# Around a Leucine and a Proline-Rich Loop: A Helical Minibinder on 7,8-Dihydroneopterin Aldolase

One leucine stands out on this patch of 7,8-dihydroneopterin aldolase, a folate-pathway enzyme, here from Cyanophyceae. It sits at the end of a short helix, and four side chains of the starting binder converge on it. Across from it runs a loop rich in proline, which offers greasy rings and exposed backbone polar groups side by side.

Target sequence: MDILHVKGIRGYGYTGYFDAEQSLGQWFEVDLTFWLDLSVAGKSDDLDDTLDYGQAATITQEIIKTSKFKMVERLADAIATAMLDLDPVDKVKVCLTKCQPPIPEFEGEIQLEIVRSRS

The leucine is L24. Its neighbours are A20 and E21 on the same helix, Y17 and F18 just before it, and Q26 just after. The loop runs from Q100 through P101, P102, I103 and P104.

The binder is a 71-residue minibinder that meets the target with helix 1 and helix 3.

Starting binder sequence: QSPEEMAQKHVEVFRKLTKEGMELKARLELKRLFGQLFQALDDGDDERADEVMSQMRKIMGQSAYRIHQNQ

Predicted starting complex, target first:
């Protein structure tokens, strides 16, 4: 089982618990980790035999930009679900960063990491 | 959205949070930042306007959190 990373996906989105967050938005960052078999593409040199990681990044950006959930857990799950619809993905890890959490006296970030697999 | 459209949204959220009970310290800092924001817009300095709005979103998010805790 091979691993492919798509790192550094940034999107400006409106997911957030408070109305201010949903109105004003914030930057989110996503790193994707895919578990898949890359041996076929490694031998065939054929684009059709591997993950379209450009599509993965684009779909992730669109989900961030267009979704308006309350919870970051829901946003990460929506991204993971969309990633699992891509061939040949068997398993995905979504690492989602909320760059401006509204926690008083806190200068850090909130990062959620989830793992999902095909049933 | 243009920087001007985003600035108007920040005004709207500021007004709502003020009605909901934003602390005086936060209101005064946001008023100061609005001055800097509109100066940056007048200067056509979009990068500076974005930086100021990012600071404002941080303060307004924290204010929303504190208001929620008091409900």
């Amino acid at each position: 089982m091979d691993i492919l990373h798509v790192k550094g996906i940034r999107g400006y989105g409106y997911t957030g618990y408070f109305d201010a967050e949903q109105s004003l938005g914030q930057w989110f960052e996503v790193d994707l980790t895919f578990w898949l078999d890359l041996s076929v593409a490694g031998k065939s040199d054929d684009l059709d035999d591997t993950l379209d990681y450009g599509q993965a990044a684009t779909i992730t950006q669109e989900i961030i930009k267009t979704s308006k959930f309350k919870m970051v857990e829901r946003l990460a799950d929506a991204i993971a679900t969309a990633m699992l619809d891509l061939d040949p993905v068997d398993k995905v890890k979504v690492c989602l960063t909320k760059c401006q959490p509204p926690i008083p006296e806190f200068e850090g970030e909130i990062q959620l990491e989830i793992v999902r697999s095909r049933s | 959205q243009s920087p001007e459209e985003m600035a108007q949204k920040h005004v709207e959220v500021f007004r709502k949070l003020t009605k909901e009970g934003m602390e005086l310290k936060a209101r005064l800092e946001l008023k100061r930042l609005f001055g800097q924001l509109f100066q940056a817009l007048d200067d056509g300095d979009d990068e500076r306007a974005d930086e100021v709005m990012s600071q404002m979103r941080k303060i307004m998010g924290q204010s929303a959190y504190r208001i929620h805790q008091n409900q």

In the binder, H10, V13, R57 and M60 all touch target L24. Further along helix 3, A64, Y65 and H68 lie against target F18. Structures and outcomes alike are computed: every change in binding described here is a prediction, not a measurement.

Each variant carries one swap and is compared with the parent sequence, meaning the best design so far.

## S54→Y

S54, on binder helix 3, becomes tyrosine, and the variant ranks level with the parent sequence, which stays as it is. Serine bonds to target Q100 through both its backbone and its side chain. Tyrosine keeps the backbone bond but trades the other for packing against Q100, while binder Y65 gains contact with P102. One kind of contact probably makes up for the other.

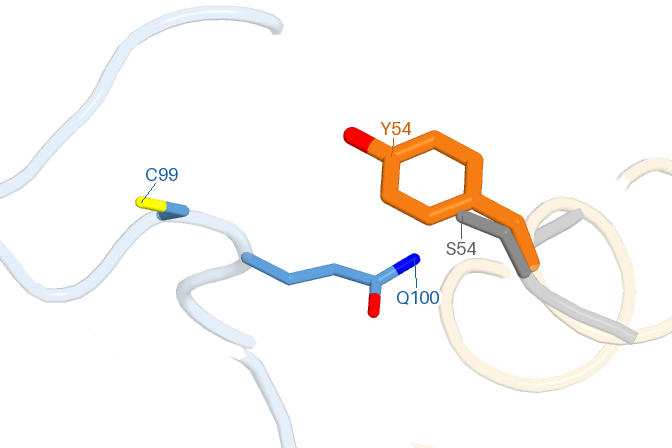
S54→Y beside target residues C99 and Q100, with the old side chain in gray, the new one in orange and the target in blue. Only one of the repeated predictions is pictured each time, with dashes for its possible hydrogen bonds; some don't hold up in repeat predictions, and the text doesn't count them.

## Q62→N

Q62, on helix 3, becomes asparagine. This variant ranks better and becomes the new parent sequence. Glutamine lies against target I103 and P104; the shorter asparagine keeps only P104. The larger change is next door, where binder K58 gives up its salt bridge with E107, packs on Q100 and hydrogen-bonds to the backbone of P101 and I103. The smaller side chain may leave K58 freer to reach the loop.

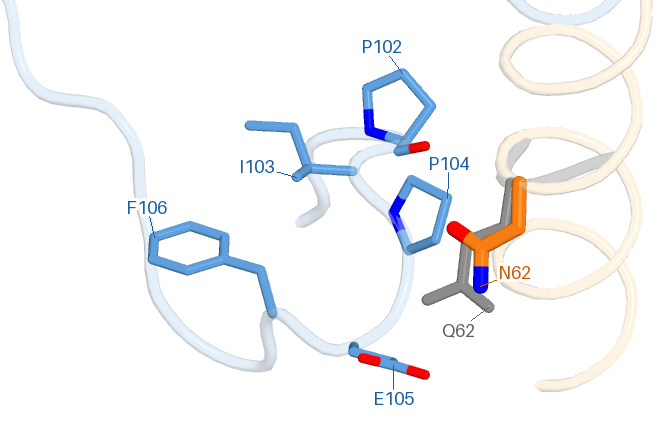
Q62→N, shown with target residues P102, I103, P104, E105 and F106.

## V13→I

V13, on helix 1, becomes isoleucine, and the modelled interaction gets weaker, so valine stays. Valine packs on target A20 and L24. Isoleucine holds both and adds S23, so the contact list alone does not explain the loss. The extra carbon may simply fit poorly in a place that valine already fills.

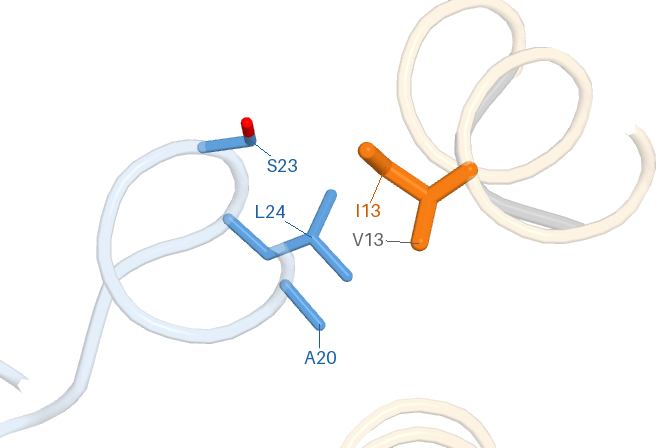
V13→I, shown with target residues A20, S23 and L24.

## R57→I

R57, on helix 3, becomes isoleucine. The variant is a poorer predicted binder, and the parent sequence is kept. Arginine does two jobs here: it packs on target L24 and hydrogen-bonds to Y12. Isoleucine manages only the first. Its side chain cannot form hydrogen bonds, which probably accounts for the drop.

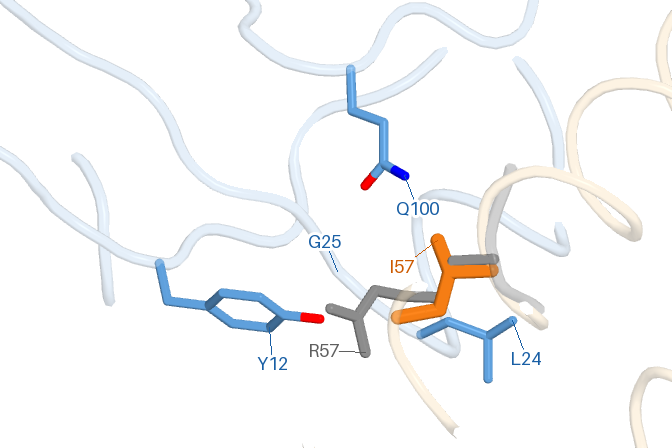
R57→I, shown with target residues Y12, L24, G25 and Q100.

## G61→S

G61, on helix 3, becomes serine, and the modelled interface deteriorates sharply; glycine remains. Glycine makes only slight contact with target P102. With serine, the model no longer settles on a trustworthy placement of the binder, so there are no new contacts to read. So large a fall from so small a swap goes unexplained.

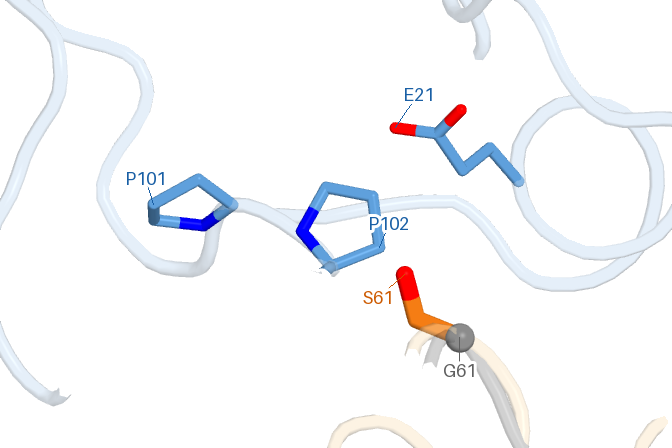
G61→S, with the variant laid onto the earlier design's pose, near target residues E21, P101 and P102.

## N62→K

N62, the asparagine brought in earlier, becomes lysine. The swap is expected to reduce affinity and is not carried forward. On paper lysine gains a good deal: packing on target P102, I103 and P104, and a salt bridge with E107. Yet binder K58 loses its hydrogen bonds to the backbone of P101, I103 and F106. Two positive charges competing for the same stretch of loop may be the problem.

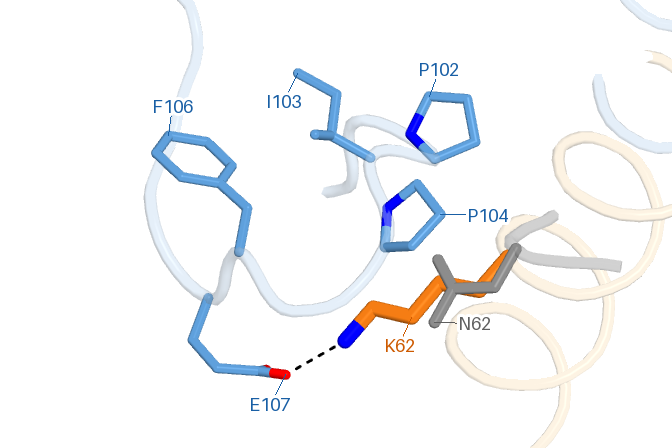
N62→K, shown with target residues P102, I103, P104, F106 and E107.

## H10→W

H10, on helix 1, becomes tryptophan, and the variant ranks far worse, leaving the parent sequence unchanged. Histidine packs on target L24. Tryptophan is also aromatic but much larger, and the model finds no dependable arrangement for it. Its bulk is the likeliest obstacle, though without a reliable pose this remains a guess.

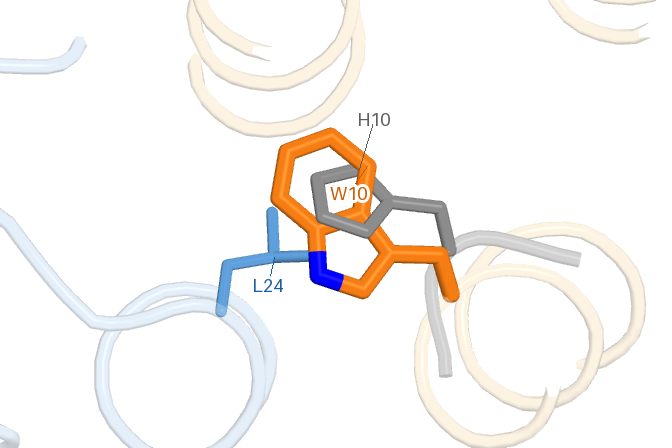
H10→W, shown with target residue L24.

## R57→K

R57 becomes lysine, and the modelled interaction gets far weaker; arginine stays. The parent's bond to target Y12 and packing on L24 cannot be compared with anything, because the lysine variant yields no pose worth trusting. Lysine keeps the positive charge, so charge alone does not seem to be what this position supplies.

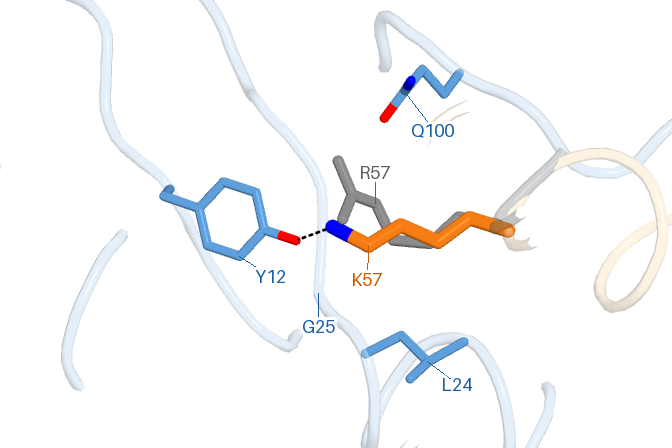
R57→K, shown with target residues Y12, L24, G25 and Q100.

## R57→Y

R57 becomes tyrosine, and this variant too is a poorer predicted binder than the parent sequence, which stands. Tyrosine packs on target E21, L24 and Q26 and hydrogen-bonds to Q26, but the bond to Y12 goes. Other binder residues also lose their hold: S54 its backbone bond to Q100, K58 its packing on Q100, and M60 its packing on L24. The new contacts apparently do not repay those losses.

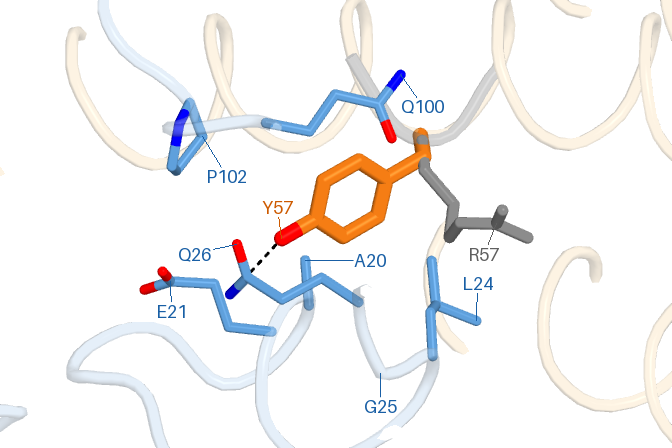
R57→Y, shown with target residues A20, E21, L24, G25, Q26, Q100 and P102.

## G61→F

G61 becomes phenylalanine, and the modelled interface improves greatly, giving a new parent sequence. Where glycine has only a slight touch on target P102, phenylalanine packs on A20, E21, L24, Q26, Q100 and P102, bridging the leucine's helix and the loop. Binder N62 also gains a hydrogen bond to the backbone of I103, while K58 drops its packing on Q100 and H68 its packing on Y17. A large aromatic surface probably suits this mostly greasy spot.

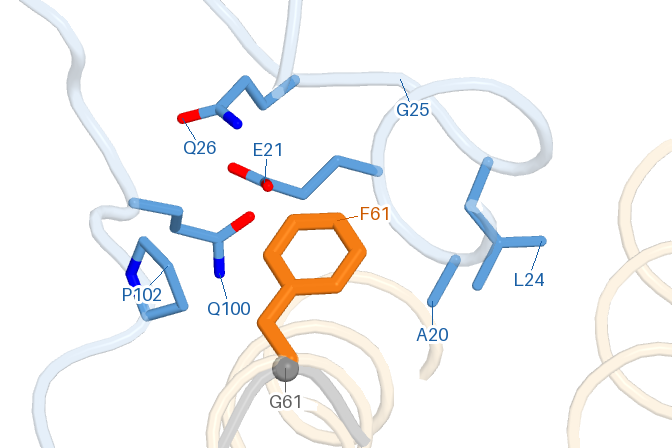
G61→F, shown with target residues A20, E21, L24, G25, Q26, Q100 and P102.

## F61→R

F61, the newly added phenylalanine, becomes arginine. The variant ranks far worse, and phenylalanine is retained. The parent's ring touches six target residues; the arginine version gives no confident placement to set against that. Arginine is long enough to reach widely, but it is charged and has no aromatic ring, which may suit these neighbours badly.

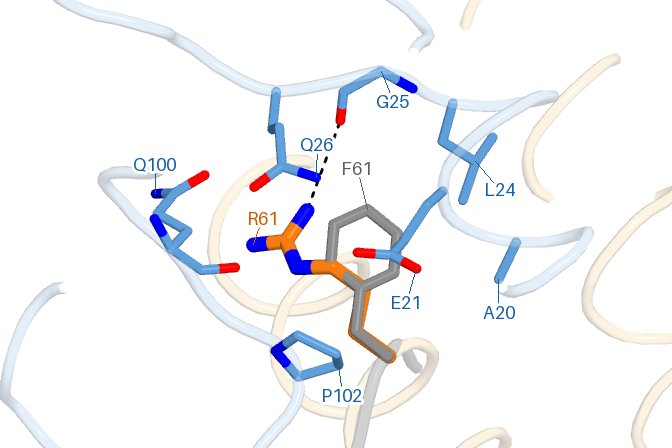
F61→R, shown with target residues A20, E21, L24, G25, Q26, Q100 and P102.

## Q69→L

Q69, near the end of helix 3, becomes leucine, and the swap is expected to reduce affinity; glutamine is kept. Neither side chain makes steady contact with the target. The one recorded change is a regained salt bridge between binder K58 and target E107, which ought to help if anything. The contacts do not explain this result.

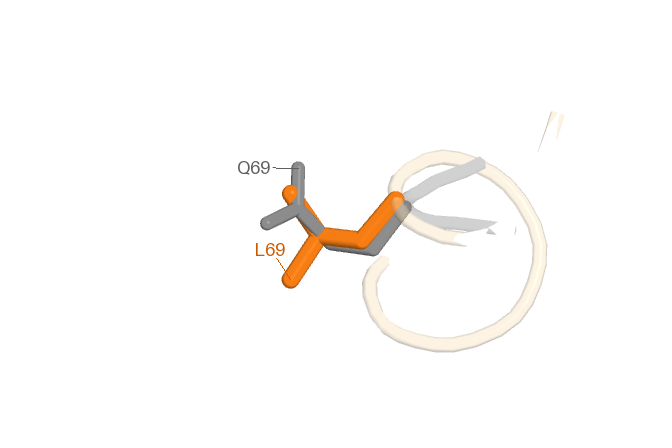
Q69→L on the binder, where no target residue is close enough to be drawn.

## K16→A

K16, on helix 1, becomes alanine, and the predicted binding is essentially unchanged, so the parent sequence keeps its lysine. Lysine forms a salt bridge with target D19; alanine touches nothing steadily. Since losing the bridge costs nothing visible, it probably adds little to the modelled interaction.

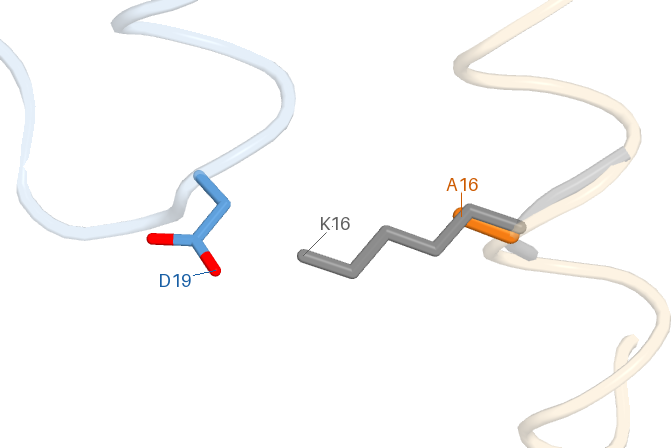
K16→A, shown with target residue D19.

## A64→F

A64, on helix 3, becomes phenylalanine, and the modelled interface deteriorates severely; alanine stays. Alanine packs on target F18. A second aromatic ring might seem a natural partner for F18, but the model offers no reliable pose. Phenylalanine is far larger than alanine, and there may be no room for it.

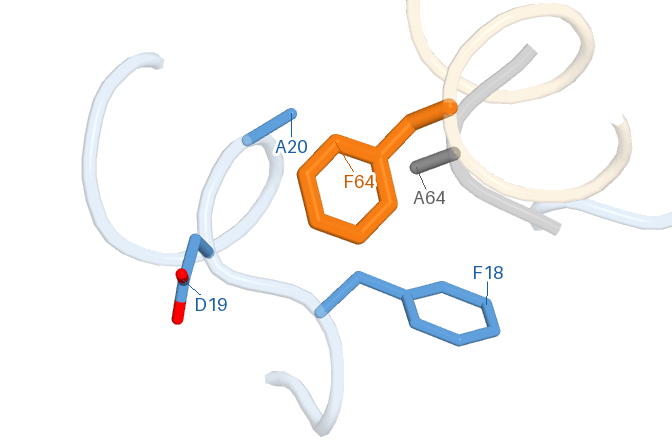
A64→F, shown with target residues F18, D19 and A20.

## K58→Q

K58, on helix 3, becomes glutamine. The variant is a better predicted binder and becomes the parent sequence. Lysine hydrogen-bonds to the backbone of target P101, I103 and F106; glutamine keeps only the bond to P101. Fewer contacts with a better rank is not something the contact list explains. It does suggest that a neutral polar side chain is enough here, without a positive charge.

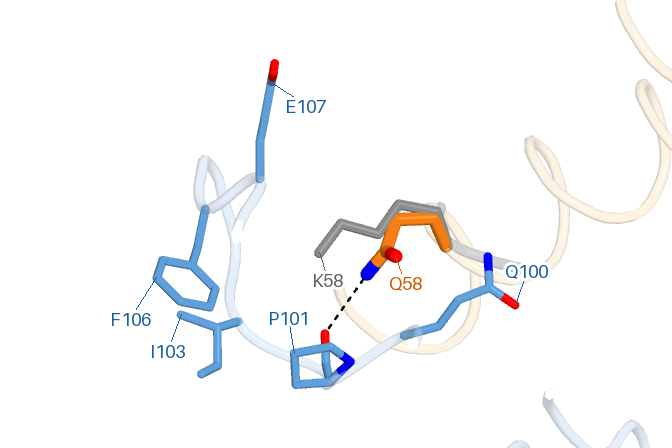
K58→Q, shown with target residues Q100, P101, I103, F106 and E107.

## Y65→H

Y65, on helix 3, becomes histidine, and the modelled interaction gets weaker, so tyrosine remains. Both side chains pack on target F18, P102 and P104, and histidine even adds a hydrogen bond to the backbone of P102. The likely cost is surface: histidine's ring is smaller and more polar, a weaker match for proline and phenylalanine.

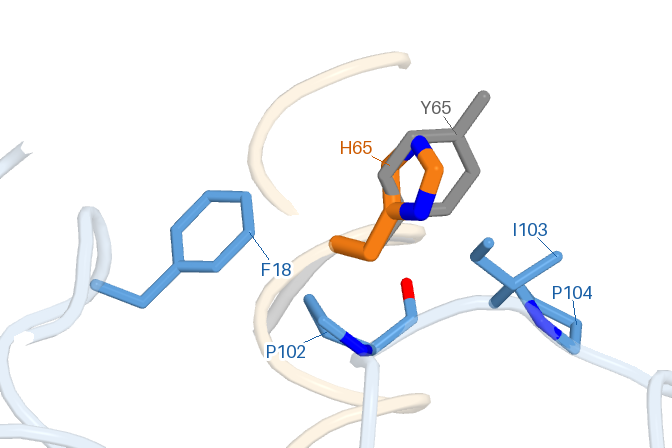
Y65→H, shown with target residues F18, P102, I103 and P104.

## F61→L

F61 becomes leucine, and the variant ranks far worse than the parent sequence, which is kept. Leucine holds target A20, E21 and P102 but loses L24, Q26 and Q100. Elsewhere on the binder, S54 loses both bonds to Q100 and R57 its packing on Y12, while Y65 gains I103 and H68 gains Y17. Leucine is greasy but smaller and not aromatic, so greasiness alone seems insufficient.

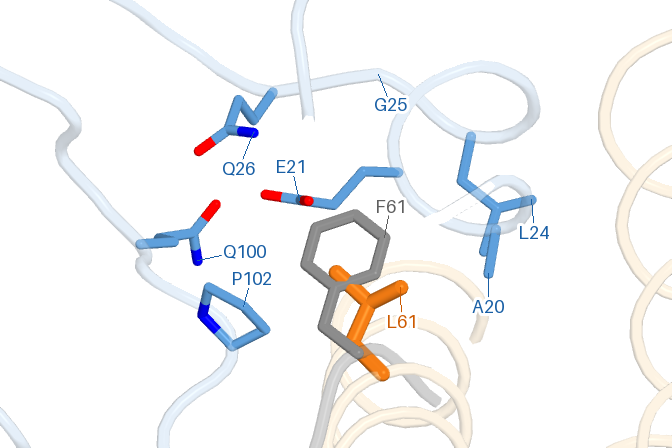
F61→L, shown with target residues A20, E21, L24, G25, Q26, Q100 and P102.

## The final design

The best design overall carries three swaps from the start, Q62→N, G61→F and K58→Q, and is predicted to bind far better than the starting binder.

Final binder sequence: QSPEEMAQKHVEVFRKLTKEGMELKARLELKRLFGQLFQALDDGDDERADEVMSQMRQIMFNSAYRIHQNQ

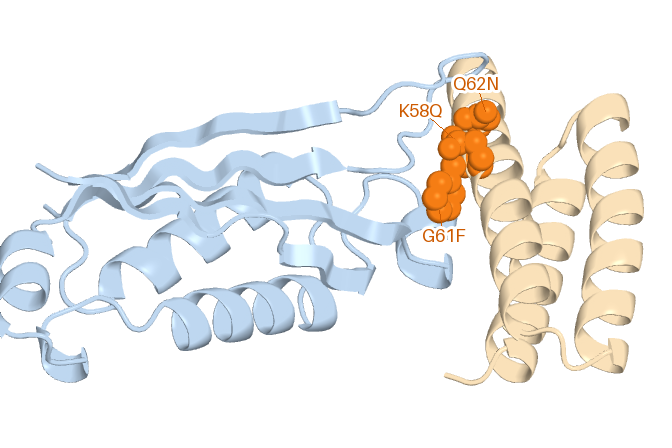
The whole final complex, with the target in pale blue, the binder in pale orange and the side chains that differ from the start as orange spheres.

## What this target wants from a binder

The predictions favor a large aromatic side chain at binder position 61, between target L24 and the proline-rich loop. Phenylalanine far outranks glycine there, and serine, arginine and leucine all fare badly, though serine was tried only in place of glycine.

Position 57 favors arginine, which packs on L24 and hydrogen-bonds to Y12. Isoleucine, tyrosine and lysine each fall short, so neither grease, an aromatic ring nor positive charge replaces it alone.

Facing the loop, modest neutral polar side chains do best: asparagine at 62, ahead of glutamine and lysine, and glutamine at 58, ahead of lysine. Adding contacts or charge here is no guarantee of a gain. Tyrosine at 65 is preferred to histidine against F18 and the prolines.

Space looks limited at 10, 13 and 64, where histidine, valine and alanine outrank larger replacements, so added bulk is best avoided. Positions 16 and 54 tolerate the one swap tried at each. Position 69 favors glutamine over leucine for reasons the contacts do not show, a reminder that a residue away from the interface can still matter to the prediction.